The target is a shikimate kinase from an Alphaproteobacteria bacterium.

Target sequence: MAVEENLKSGILSSLTKPVALVGMMGAGKSHVGRELAEILGLKIYDSDKVIEDKAGQSVADIFKNFGEKKFRGAEHNTIIELLQRGPCIIATGGGALINPKTLEVLKKGSIMIWLDADFETLWERVQKSQTRPLLQTDNPEKKLKSLMQDRHPLYAQSHIHFKMNAGSQQQAHEALIKALYEYLNIGKV

Starting minibinder: MSDIDFENLSEEEKQELIRDAIHEIMYIASKNGGMSQEEFLRELYNFAALFSPAFGEAALEAYR

Predicted structure:
Amino acid sequence: MAVEENLKSGILSSLTKPVALVGMMGAGKSHVGRELAEILGLKIYDSDKVIEDKAGQSVADIFKNFGEKKFRGAEHNTIIELLQRGPCIIATGGGALINPKTLEVLKKGSIMIWLDADFETLWERVQKSQTRPLLQTDNPEKKLKSLMQDRHPLYAQSHIHFKMNAGSQQQAHEALIKALYEYLNIGKV
Amino acid sequence: MSDIDFENLSEEEKQELIRDAIHEIMYIASKNGGMSQEEFLRELYNFAALFSPAFGEAALEAYR
């Protein structure tokens, strides 16, 4: 489309750093990232897959064999490496911002976009489906809310807060392109 | 993907969700000063199964 082509050109002429997608599980970081990369003609990297490829093991196996601290160290090193590759899309794993050093390098070396899916709405839908008749836990809603509350301050440090809606994917992609364009071309004051 | 029909997701979407669930339980374990493998499996299943039992089973299988 003519409007999309102008926005694409404006992004590509101004973009000097990777775009990093962050957000809670279910936000669709890799899916949105692939679509964004295709529209912009940029490479995309999924940081978890890069870690897995380097280790020859899944995230589950890395954690099981080496622990969370070792995984977060490998994640940090991988993200530093990806940040050196110039303009591209980085889809981060769900806990990427937990390590403060990783958060710091992403803030400095990328344009961070928070893909904000509404987890309170998700919780209401889960309760209606009664997906937990076999397991009793005293506080499943409280656990989910606590995780969201702990993560939101980290995501809020992103350069772009993009609210995900239940609308069509085409409209979501166009809105994301527009938000990135505006950040790069209007927010440089 | 918020009201997850897990069985109809692509394999790539399933693997992303499984990894994200593992990330969440890793975070909880870190806050608690560690977590035994048995506790991890239990917490992982309980969390993923909130969204669907099929997701819970797939996450458990991936971690084992």

All structures and binding effects here are computed predictions, not experimental measurements.

## Mutant 1

With histidine in place of Glu16, glutamate in place of Ile22 and leucine in place of Tyr45, predicted binding deteriorates. On the binder's first helix, His16 trades a hydrogen bond to the target's Ser30 backbone for one to its Asp46. Glu22 still meets the target's Ala60 but brings a negative charge near its Glu52, a plausible source of repulsion. Leu45 makes only glancing contact, and the whole binder shifts.

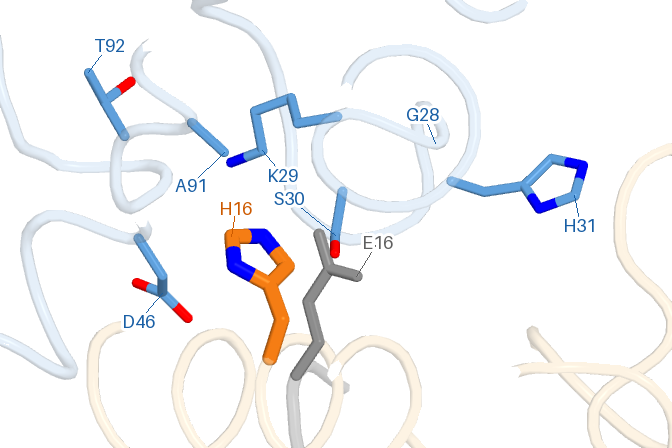
Histidine in place of Glu16 near the target's Ser30 and Asp46, with the old side chain gray, the new one orange and target residues blue. Here and below, any dashes link polar atoms that lie close in one sampled model; only those that persist from model to model count as bonds in the text.

## Mutant 2

Next to the starting design, a mutant with leucine in place of Ala21, tyrosine in place of His23 and leucine in place of Tyr45 is predicted to bind far worse. It cannot be placed reliably on the target. His23 normally hydrogen-bonds to the target's Asp48 and Arg72 beside its Gly93 and Gly94. Tyrosine may be too large there, though the other swaps could contribute.

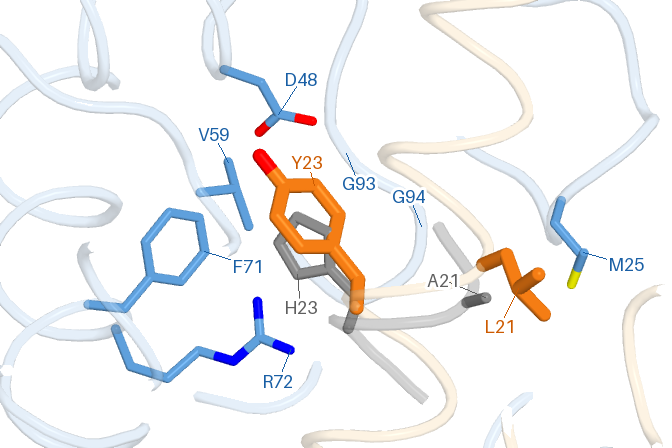
Tyrosine in place of His23 and leucine in place of Ala21, with the target's Met25, Asp48 and Arg72.

## Mutant 3

Within the binder, glutamine in place of Ile22, threonine in place of Ser30 and valine in place of Phe47 decrease predicted affinity. Gln22 and Thr30 keep their contacts with the target's Ala60 and Glu68, respectively. On the second helix, Phe47 spans the target's Met25, Leu144 and Leu147, whereas Val47 reaches only Met25. Valine may be too small for this nonpolar patch, and its branched shape is less suited to a helix.

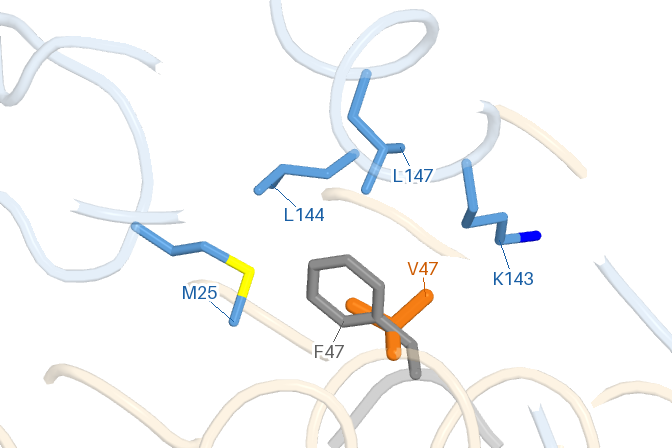
Valine in place of Phe47, with the target's Met25, Leu144 and Leu147.

## Mutant 4

Where the binder has aspartate in place of Glu16, phenylalanine in place of Ile22 and methionine in place of Phe40, its computed affinity slips. The shorter Asp16 loses the target's Ser30 and sits near its similarly charged Asp46. The other two swaps keep their partners, the target's Ala60 and Phe63. The binder's Arg19 also loses its salt bridges to the target's Asp46 and Asp48, which may add to the cost.

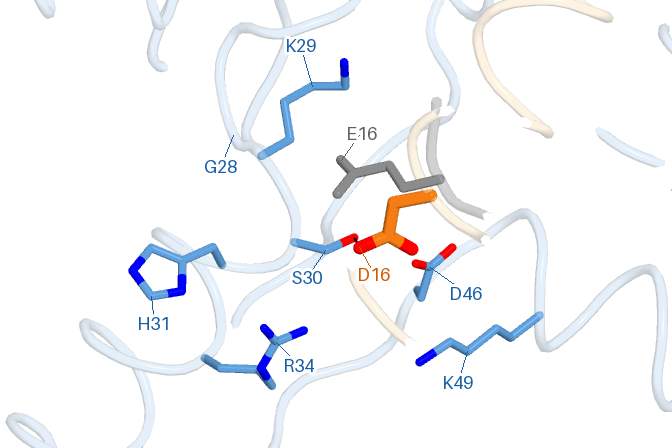
Aspartate in place of Glu16, with the target's Ser30 and Asp46.

## Mutant 5

Introducing asparagine in place of Asp3 and aspartate in place of Glu13 raises predicted affinity. Position 3, in the binder's opening loop, only grazes the target's Arg125 either way. Glu13 has no lasting partner, but Asp13 forms a salt bridge with the target's Arg34, and the binder's Leu50 gains contact with the target's Val126. The charge pair is a likely contributor. This mutant becomes the current lead.

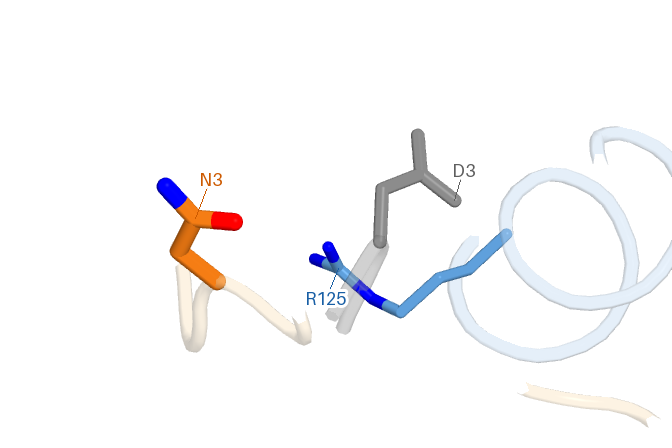
Asparagine in place of Asp3 near the target's Arg125, with the old binder laid onto the new pose.

## Mutant 6

After swaps of isoleucine in place of Met1, aspartate in place of Ile4 and valine in place of Tyr27, modelled binding weakens. Ile1 loses the target's Ala117, and position 4 stays unengaged. Tyr27 lies against the target's Ile98, Leu147, Asp150 and Arg151 and hydrogen-bonds to Asp150, while Val27 retains only Ile98. Losing the ring's broad coverage is the likeliest cause.

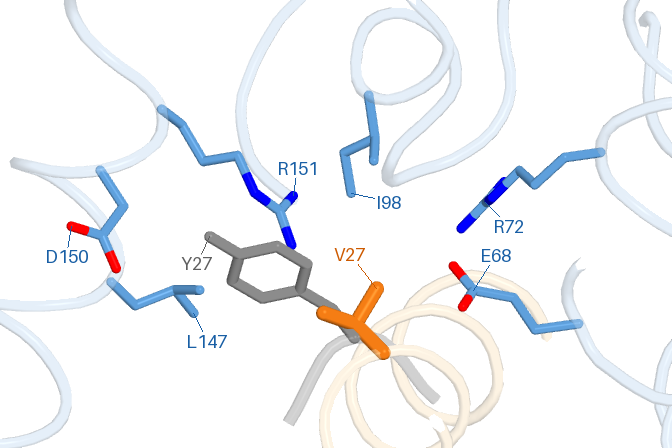
Valine in place of Tyr27, with the target's Ile98, Leu147, Asp150 and Arg151.

## Mutant 7

Compared with the current lead, a mutant with asparagine in place of His23, aspartate in place of Asn46 and leucine in place of Phe51 is predicted to bind better. Asn23 keeps hydrogen bonds to the target's Asp48 and Arg72 and adds others to its Glu75 and Gly95 backbone. A compact amide, both donor and acceptor, seems to suit this polar pocket.

The binder's new Asp46 hydrogen-bonds to the backbone of the target's Gln136 and Thr137 and pairs with its Lys143. Leu51 gives up most of the phenylalanine's packing on the target's Met25 and Val126. The polar gains plausibly outweigh that loss, and all three swaps are carried forward.

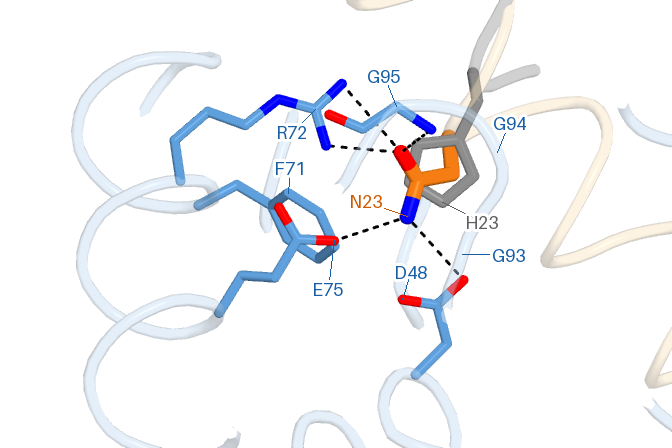
Asparagine in place of His23, with the target's Asp48, Arg72, Glu75 and Gly95.

## Mutant 8

Glutamine in place of Glu16, threonine in place of Ile25 and leucine in place of Phe47 together increase the binder's predicted affinity. Gln16 stays against the target's Ser30, giving up a salt bridge to its Arg34 but removing a negative charge near its Asp46, which may help. Position 25 has no stable contact either way. Leu47 keeps the target's Met25 and loses its Leu147, so that loss alone is unlikely to explain the earlier valine result. This mutant is now the current lead.

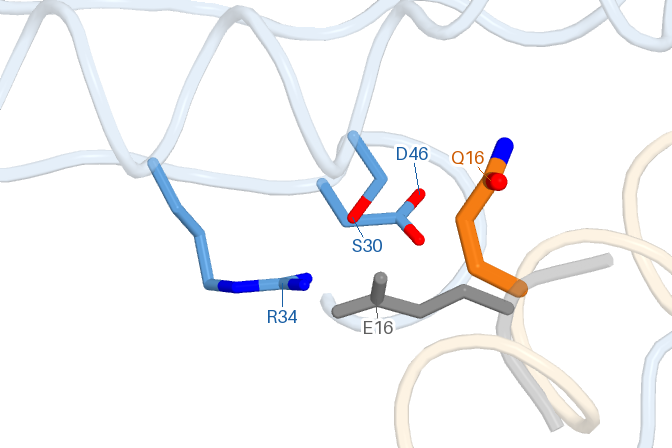
Glutamine in place of Glu16, with the target's Ser30, Arg34 and Asp46.

## Mutant 9

With proline in place of Ser10, serine in place of Ala29 and threonine in place of Ser36, computed affinity is roughly preserved. None of these binder positions, two in loops and one in the first helix, engages the target steadily before or after. The swaps are not kept.

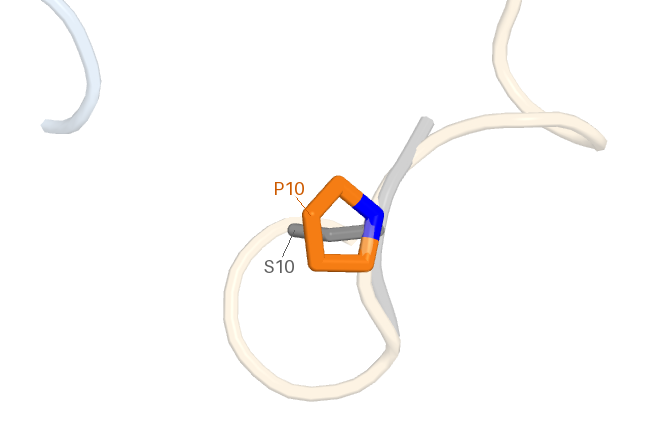
Proline in place of Ser10, with no target residue close enough to draw.

## Mutant 10

Introducing glutamine in place of Ile4, valine in place of Asp20 and tryptophan in place of Glu43 sharply lowers predicted affinity. Asp20 pairs with the target's Lys29 and hydrogen-bonds to its Gly94 backbone; valine does neither, keeping only the contact with its Met25. Trp43 rests against the target's Thr137 and Lys143 but forfeits the salt bridge to that lysine, and Gln4 lets go of the target's Arg125. Leaving both lysines without these acidic partners is probably costly.

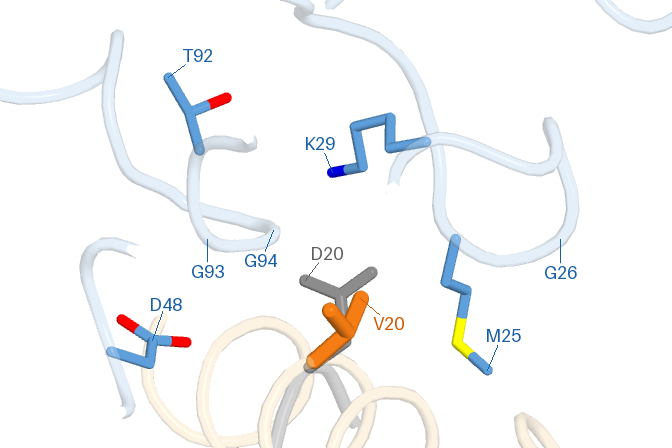
Valine in place of Asp20, with the target's Met25, Lys29 and Gly94.

## Mutant 11

With serine in place of Ala29 and alanine in place of Gly56, predicted binding remains comparable. Neither helical position has a lasting target contact in either form, which fits the outcome. The current lead stands.

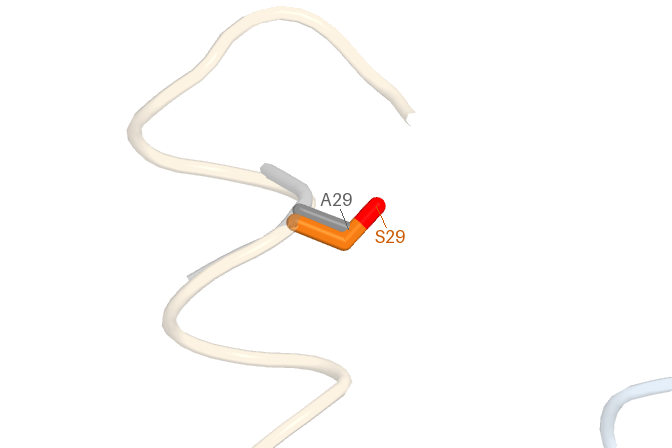
Serine in place of Ala29, with no target residue near enough to show.

## Mutant 12

Against the current lead, a mutant with glutamine in place of Arg19, lysine in place of Glu24 and leucine in place of Ala48 is expected to bind far worse. No dependable bound arrangement emerges. In the lead, Arg19 pairs with the target's Asp46 and Glu52, Glu24 pairs with its Arg151, and Ala48 only brushes its Met25. Neutralizing one charge and reversing another probably spoils the match on both sides.

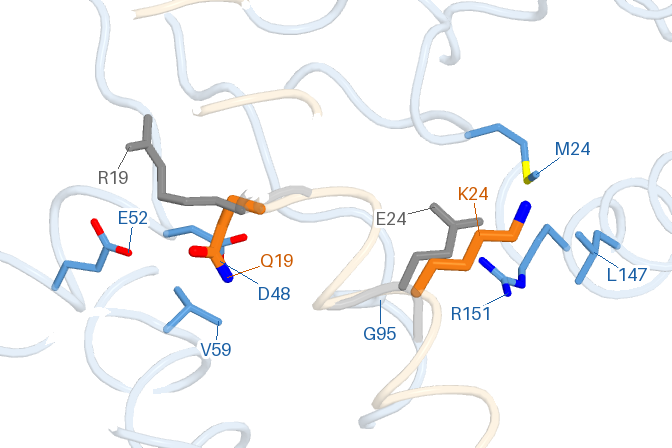
Glutamine in place of Arg19 and lysine in place of Glu24, laid onto the earlier pose beside the target's Asp48, Glu52 and Arg151.

## Mutant 13

Arginine in place of Met26 and tryptophan in place of Arg64 greatly decrease the binder's modelled affinity. Met26 nestles against the target's Phe63, Glu68 and Phe71, while Arg26 keeps only Phe63. The binder's Asn23 also loses its hydrogen bond to the target's Glu75. The terminal Trp64 adds a backbone hydrogen bond to the target's Lys64. A charge on this largely aromatic patch looks like the main liability.

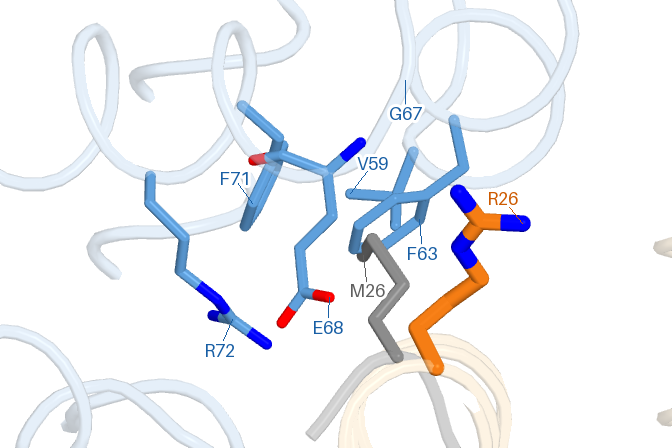
Arginine in place of Met26, with the target's Phe63, Glu68 and Phe71.

## Mutant 14

Where the binder takes asparagine in place of Arg19, threonine in place of Ile22 and serine in place of Asp46, predicted affinity falls. Asn19 hydrogen-bonds to the target's Glu52 but cannot replace the arginine's salt bridges, and Thr22 loses the target's Val59. Ser46 leaves the target's Gln136 for its Asp138 and Pro140. Any of these losses could matter.

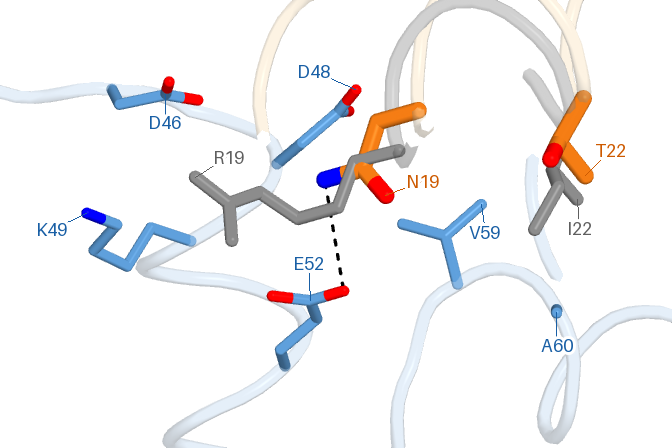
Asparagine in place of Arg19 and threonine in place of Ile22, with the target's Asp46, Glu52, Val59 and Ala60.

## Mutant 15

Introducing tyrosine in place of Glu12, lysine in place of Glu24 and glutamate in place of Met26 lowers predicted affinity steeply. The binding geometry is too uncertain to read new contacts. The swaps remove the acids paired with the target's Arg34 and Arg151 from positions 12 and 24, and put a charge where methionine meets its Phe63 and Phe71. Both Lys24 mutants lack a reliable pose, suggesting repulsion from Arg151, though neither isolates that swap.

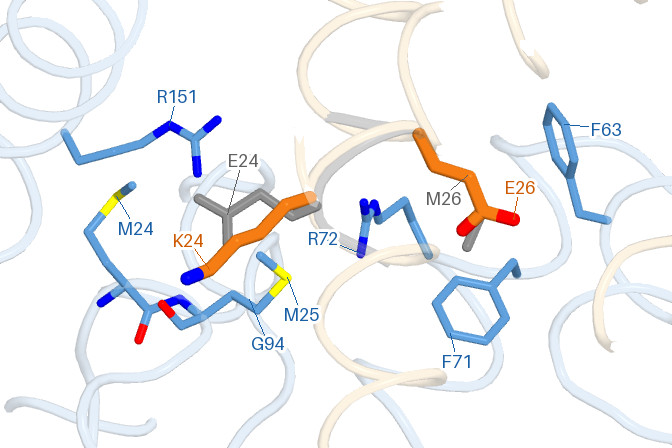
Lysine in place of Glu24 and glutamate in place of Met26, laid onto the earlier pose beside the target's Phe63, Phe71 and Arg151.

## What the target wants

The best design is mutant 8, which also carries the swaps of mutants 5 and 7. It is predicted to bind far better than the start, with a confidently modelled interface.

Final minibinder: MSNIDFENLSEEDKQQLIRDAINETMYIASKNGGMSQEEFLRELYDLAALLSPAFGEAALEAYR

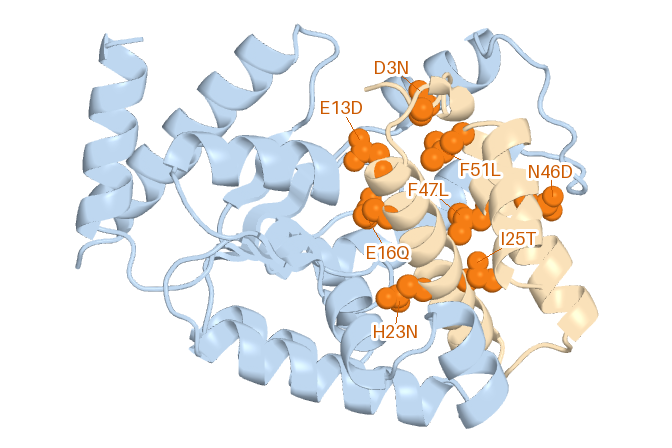
The final complex, with the target pale blue, the binder pale orange and the side chains that differ from the start as orange spheres.

Because swaps come in groups, preferences at single positions are inferences. The predictions favor a first helix that matches the target's charges: acids at binder positions 12 and 13 for the target's Arg34, at 20 for its Lys29 and at 24 for its Arg151, with arginine at 19 for its Asp46 and Glu52. They favor asparagine at 23 in the polar pocket and neutral glutamine at 16. On the second helix, acids at 43 and 46 suit the target's Lys143 and the backbone around its Gln136.

Nonpolar contact comes from the binder's Ile22 on the target's Val59 and Ala60, Met26 on its Phe63 and Phe71, Tyr27 on its Ile98 and Arg151, and Leu47 and Leu51 on its Met25. The predictions argue against removing the charges at binder positions 19, 20 and 43, lysine at 24, a bulky ring at 23, a charge at 26, or valine at 27 or 47. The modest swaps tried at 10, 29, 36 and 56 make little predicted difference.